Interviewer: The target is a response regulatory domain-containing protein from Alphaproteobacteria: MTVLGQTTESNTAPIATVLIVEDEALVREVTGIEFEEAGFRVVVAGDGTEALAKLAADASIDLLFTDISLPGGIDGWTIALRARALRPTLPVIYATGYSPDAIKLVPGARFYKKPYLPTTIIAAARELIAASGDVARTAAG

The starting nanobody is: QVQLQESGGGLVQPGGSLRLSCAASGSIASMAAMGWYRQPPGKQREWVATIFADGDTYYADSVKGRFAISRDNAKNTVYLQMNDLKPEDTAVYYCNARRDRSVSWGQGTQVTVSS

Backbone model:
Amino acid sequence: MTVLGQTTESNTAPIATVLIVEDEALVREVTGIEFEEAGFRVVVAGDGTEALAKLAADASIDLLFTDISLPGGIDGWTIALRARALRPTLPVIYATGYSPDAIKLVPGARFYKKPYLPTTIIAAARELIAASGDVARTAAG
Amino acid sequence: QVQLQESGGGLVQPGGSLRLSCAASGSIASMAAMGWYRQPPGKQREWVATIFADGDTYYADSVKGRFAISRDNAKNTVYLQMNDLKPEDTAVYYCNARRDRSVSWGQGTQVTVSS
Repeated sequence: MTVLGQTTESNTAPIATVLIVEDEALVREVTGIEFEEAGFRVVVAGDGTEALAKLAADASIDLLFTDISLPGGIDGWTIALRARALRPTLPVIYATGYSPDAIKLVPGARFYKKPYLPTTIIAAARELIAASGDVARTAAG
Repeated sequence: QVQLQESGGGLVQPGGSLRLSCAASGSIASMAAMGWYRQPPGKQREWVATIFADGDTYYADSVKGRFAISRDNAKNTVYLQMNDLKPEDTAVYYCNARRDRSVSWGQGTQVTVSS
């Protein structure tokens, strides 16, 4: 029995697309699985250069979840600023193992200290997505 | 949605230079970022360079120091100056323009670096 075509094809459509920026491969993989199980489409990046490249090429990214300290000279602060230059209302969640001197949060972002529970991050992601997508400007994408 | 057209590709010897142009059908002043990507033969498309509206530029490690991206808002054109070209730079080069929720892509221009 077919209800509405697209859902039948994939069984479930993703609720949003998240870019996960995390340099530790195991953490990146586990976090990605948790978001996928929660219904997200997941895009990953291991450093800031890769993250910026994917942000610039993929307008379907709806949420940025990024470490602050990353290898290669581009940190999570810069990634978030550039993501917001591309999409000014993009939801952002930061994660870090430390609490530095200056907080450089983009407006409306969430900040979580490691270690965090994946369920806490996913709940925050759902809240931010719900707040940002209520009218769905589909003509923009 | 803006239409993009690349030009300036061609055949060049190793060590040579080319300048690619990406002409837009409308104003690029409102684009948050524009960039260049390339697809080598038999491989996936890969990022080359991005320029943001404020003029900041970012490059793939493989081209840093050899390539320079720039934009001319008055001419609605983005450029990629490619110097010290190498055989591994052989690819179809695509430009793109990024707005809030959309990306526009050009049709590509072939660059072949061969002796």

Where do they meet?

Designer: Mainly on target helices rich in alanine and leucine. Binder Y37, W47 and W105 cover target T49, A53 and A57. In the binder's CDR2 loop, F52 and Y58 pack around target R82, while D54 and D56 form salt bridges with it. Binder A32 and R98 reach target L86. Numbering is sequential along each chain, not an antibody scheme. All structures and outcomes here are computed, not measured.

Interviewer: What does D100→G do in CDR3?

Designer: It is predicted to impair binding. The aspartate only grazes target L86, R87 and P88, and glycine still brushes the first two. Binder R101 gains packing on target R87, but binder W105 leaves target A57, so the cost may lie away from the edit.

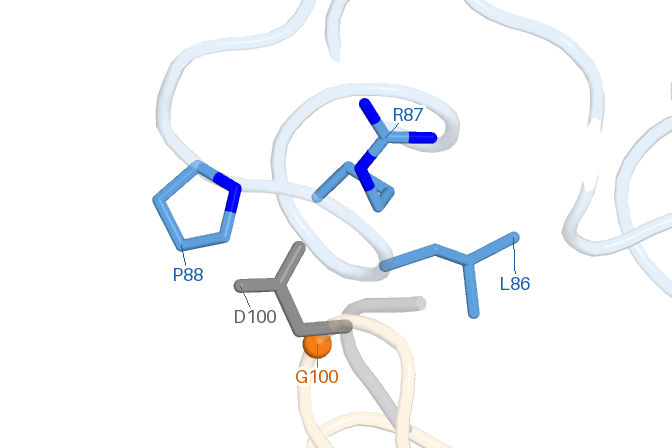
D100→G near target L86, R87 and P88, with the old side chain gray, the new one orange and target residues blue. Only one of the repeated predictions is pictured each time, with dashes for its possible hydrogen bonds; the text goes by what most predictions agree on, which may be fewer bonds.

Interviewer: And S102→K, in the same loop?

Designer: The predicted effect is negative. Serine skims target A59, whereas lysine finds no steady partner. Binder R101 again packs on target R87, but binder Y58 and W105 lose their packing on target R82 and A57, respectively.

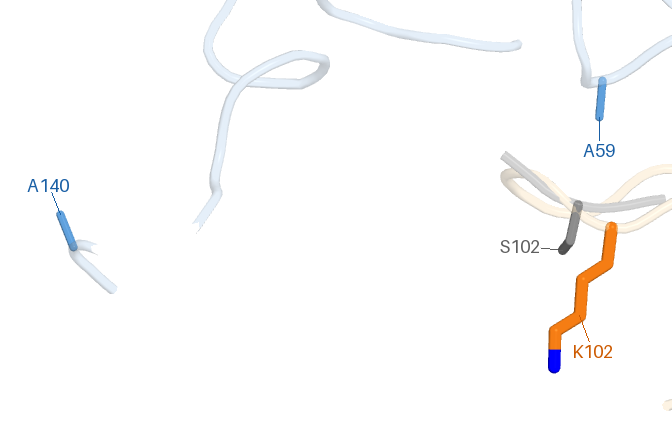
S102→K with target A59 and A140.

Interviewer: What about its neighbour, R101→N?

Designer: That is predicted to be severely damaging, leaving no reliable pose. The arginine sits near target R87, a like charge, so removing it might seem helpful. Its starting contacts don't explain the result.

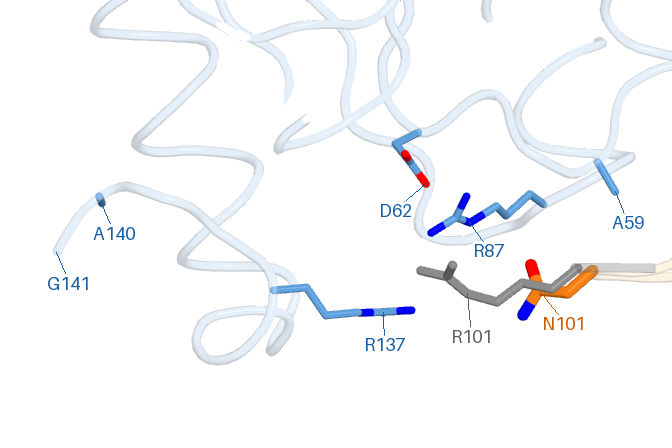
R101→N with target A59, D62 and R87.

Interviewer: Suppose D100→G comes with S102→N?

Designer: The modelled interface deteriorates. Glycine brushes target L86 and R87, and asparagine loses serine's light touch on target A59. Binder R101 packs on target R87, but binder R98 also comes near it, possibly adding repulsion. The starting design remains the current lead.

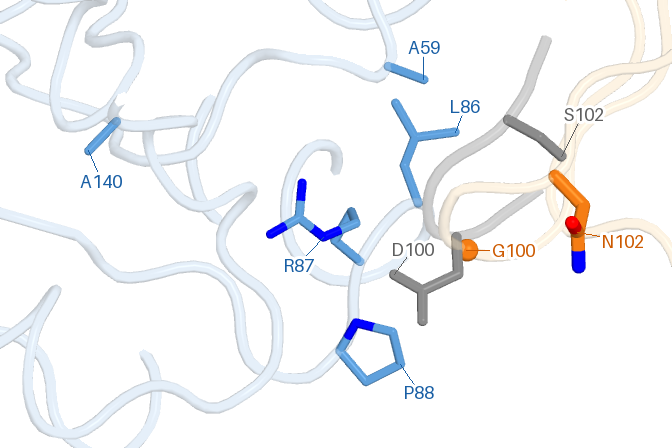
D100→G and S102→N with target A59, L86, R87 and P88.

Interviewer: How about D56→E in CDR2 with R98→I in CDR3?

Designer: The pair is predicted to be beneficial and becomes the current lead. Glutamate gives up aspartate's salt bridge, only grazing target R82. Arginine had hydrogen-bonded to the target's L55 backbone and packed on A59 and L86; isoleucine packs on A56 and L86. Binder N96 gains a hydrogen bond to the target's A56 backbone. A nonpolar side chain may suit this greasy patch, but neither edit can be credited alone.

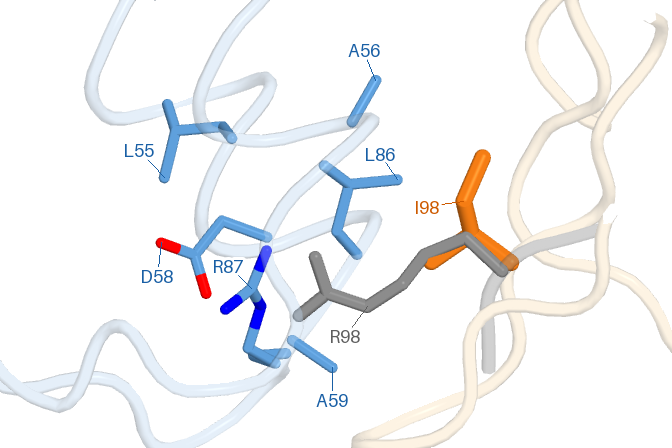
R98→I with target L55, A56, A59 and L86.

Interviewer: What happens with N96→E in CDR3?

Designer: It is predicted to impair binding sharply, and no dependable pose emerges. Asparagine's amide can donate a hydrogen bond to the target's A56 backbone. A charged glutamate cannot, and probably fits poorly against these alanines.

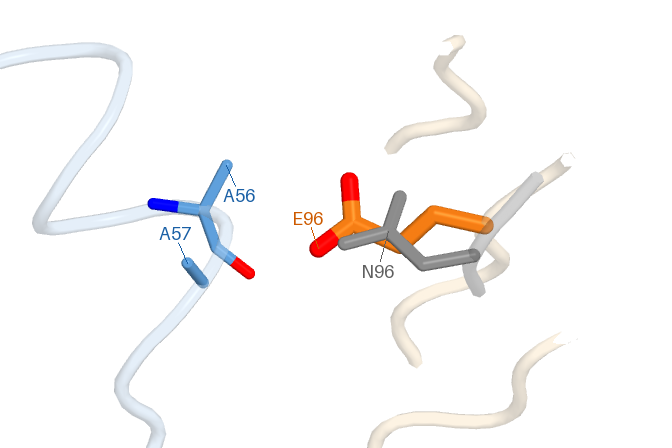
N96→E with target A56 and A57.

Interviewer: And D100→G on the current lead?

Designer: Here it is predicted to improve binding, and it is carried forward. Both residues graze target L86 and R87, and glycine also brushes A59, which hardly explains the reversal. Perhaps flexibility helps once positions 56 and 98 have changed. An edit's value can depend on its background.

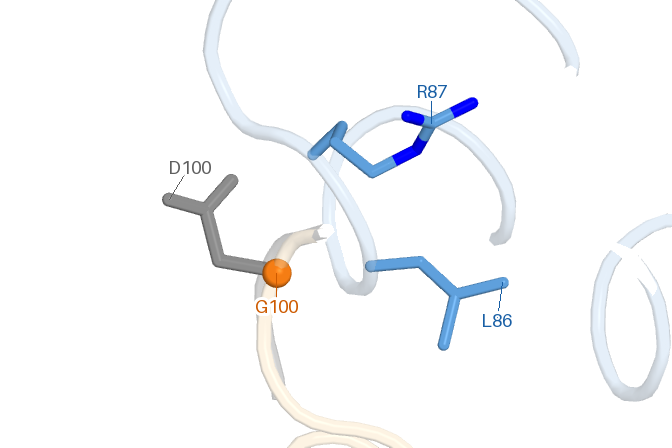
D100→G with target L86 and R87.

Interviewer: What does A33→L do in CDR1?

Designer: The predicted effect is strongly negative, with no convincing placement of the nanobody. Alanine only just reaches target L86, and there may be no room for leucine.

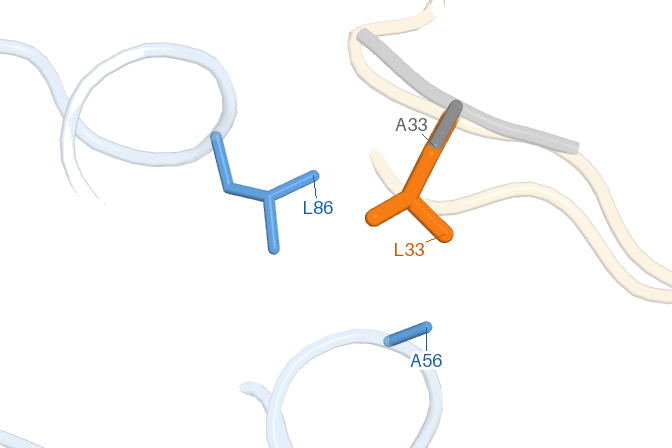
A33→L overlaid on the earlier pose, with target A56 and L86.

Interviewer: And Y58→N in CDR2?

Designer: It is predicted to be highly deleterious. Tyrosine packs against target L52, I74, T78 and R82, while the mutant has no trustworthy pose. A small polar amide presumably cannot replace that broad ring.

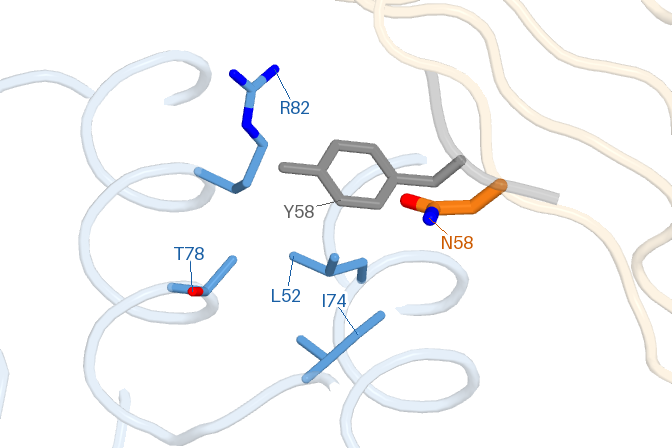
Y58→N with target L52, I74, T78 and R82.

Interviewer: How does G100→V fare in CDR3?

Designer: The modelled interface deteriorates greatly, and the pose becomes uncertain. Glycine lies lightly against target A59, L86 and R87. Branched valine could crowd them or restrict the loop's shape.

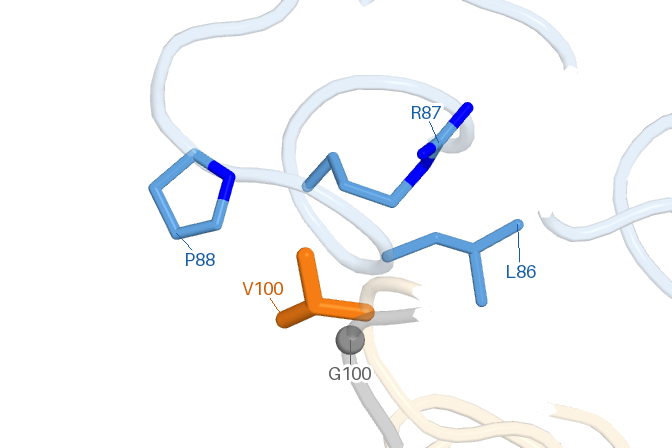
G100→V overlaid on the earlier pose, with target L86, R87 and P88.

Interviewer: What about Y58→L?

Designer: That is predicted to be very damaging. Leucine keeps target L52 but loses I74, T78 and R82. Binder E56 gains a salt bridge with target R82, without rescuing the mutant. Hydrophobicity alone seems insufficient, and tyrosine's reach probably matters.

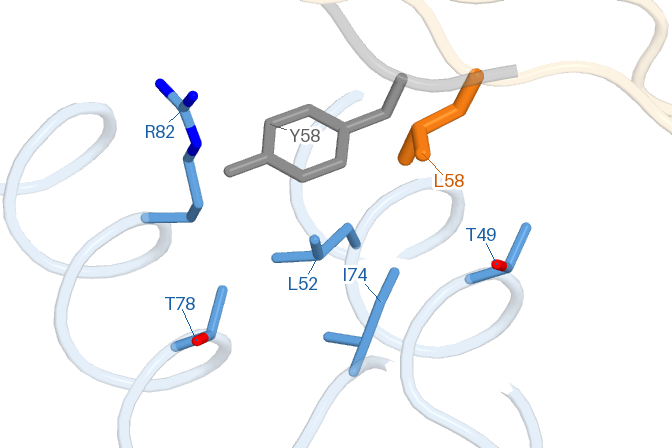
Y58→L with target L52, I74, T78 and R82.

Interviewer: And I98→Y in CDR3?

Designer: It is predicted to be advantageous, making this mutant the current lead. Tyrosine keeps isoleucine's packing on target A56 and L86 and adds A59 and R87. That wider coverage seems to outweigh binder R101 losing a hydrogen bond to the target's A59 backbone and a salt bridge with target D62.

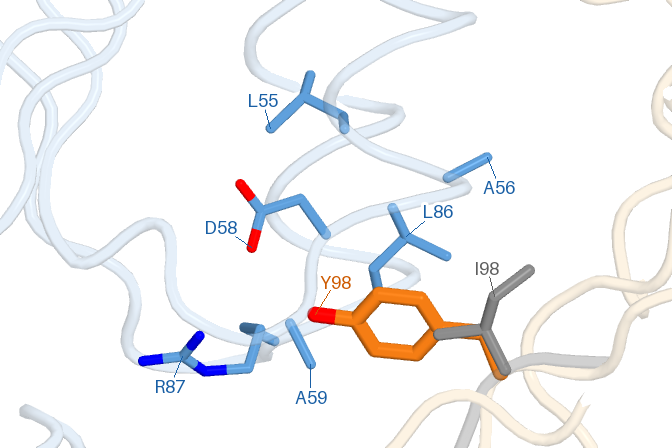
I98→Y with target A56, A59, L86 and R87.

Interviewer: What does R101→W do there?

Designer: It is predicted to impair binding severely, leaving no credible pose. Though still near target R87, the arginine now packs on target D134 and V135 and forms a salt bridge with D134. Tryptophan offers bulk but cannot pair charges.

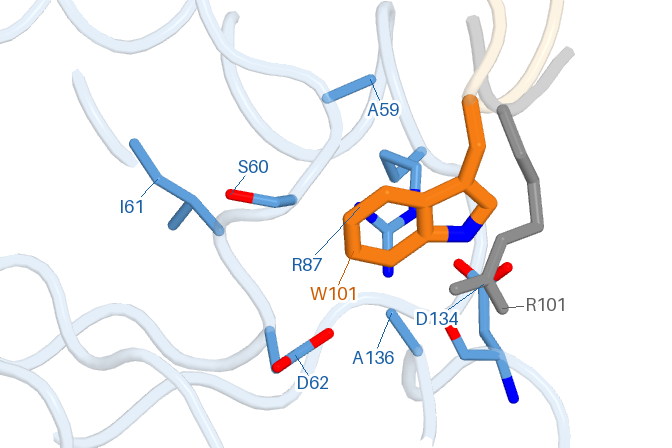
R101→W overlaid on the earlier pose, with target D62, R87 and D134.

Interviewer: And T50→F in CDR2 with R101→F?

Designer: The predicted effect is heavily negative, again without a reliable pose. Threonine just skims target A56, so a ring might crowd that spot, and phenylalanine at 101 cannot bridge to target D134. Either edit could be responsible.

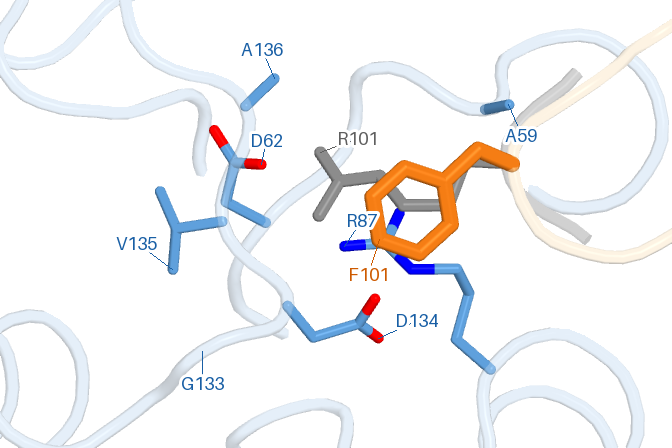
R101→F overlaid on the earlier pose, with target R87, D134 and V135.

Interviewer: How about F52→D in CDR2?

Designer: It is predicted to be strongly deleterious, and the nanobody finds no settled position. Phenylalanine packs on target R82, A85 and L86. Aspartate might pair with that arginine, but probably leaves the nonpolar surface uncovered.

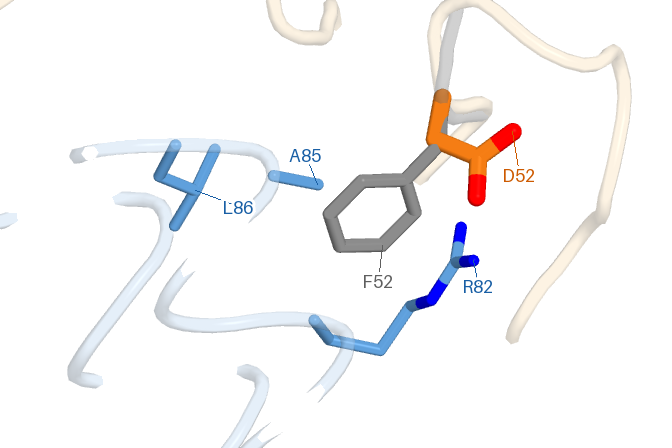
F52→D overlaid on the earlier pose, with target R82, A85 and L86.

Interviewer: What about Y58→F together with Y98→S?

Designer: The modelled interface deteriorates markedly. Phenylalanine keeps target L52 and I74 but loses T78 and R82. Serine trades tyrosine's packing for a hydrogen bond to the target's A56 backbone, while binder N96 loses its own. New salt bridges, binder E56 to target R82 and binder R101 to target D62, don't compensate. Lost packing is the likely cost, though it can't be pinned on one edit.

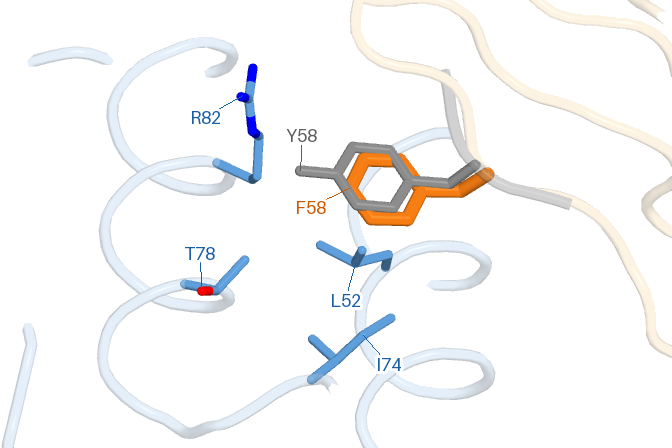
Y58→F with target L52, I74, T78 and R82.

Interviewer: And A32→L in CDR1?

Designer: It is predicted to be deleterious. Leucine packs on target L86 as alanine does, but binder Y98 loses its packing on target R87. The extra bulk may nudge CDR3 aside.

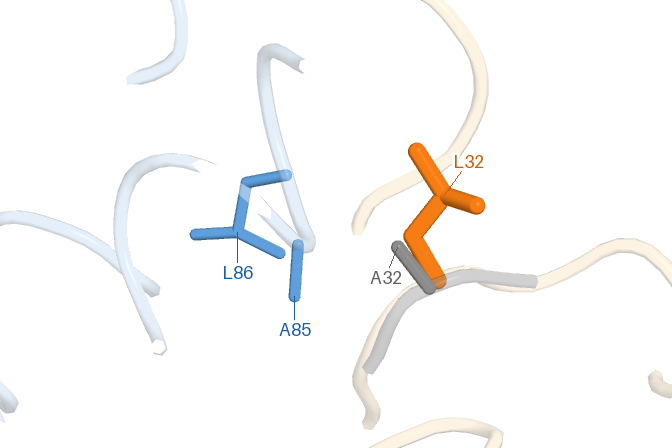
A32→L with target A85 and L86.

Interviewer: Which design comes out best overall?

Designer: The one carrying D56→E, R98→Y and D100→G. Its modelled interface is confident, and it is predicted to bind far better than the start. Its sequence is: QVQLQESGGGLVQPGGSLRLSCAASGSIASMAAMGWYRQPPGKQREWVATIFADGETYYADSVKGRFAISRDNAKNTVYLQMNDLKPEDTAVYYCNAYRGRSVSWGQGTQVTVSS

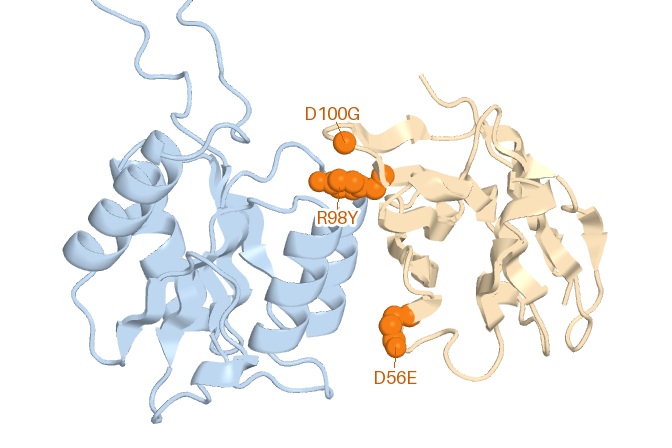
The final complex, with the target pale blue, the binder pale orange and side chains that differ from the start as orange spheres.

Interviewer: So what does this target want from a binder?

Designer: The predictions favor broad aromatic packing: binder Y58 across target L52, I74, T78 and R82, binder F52 on target R82, A85 and L86, and binder Y98 over target A56, A59, L86 and R87. They favor asparagine at binder 96, bonded to the target's A56 backbone, and arginine at 101, which ends up paired with target D134. Binder Y37, W47 and W105 cover the alanine-rich helix and binder D54 bridges to target R82, though these positions go untested.

They also favor staying small near target L86, with alanine at binder 32 and 33 and, alongside the other retained edits, glycine at 100. Avoid bulk at those positions, acidic side chains at 52 and 96, and giving up ring packing for salt bridges elsewhere.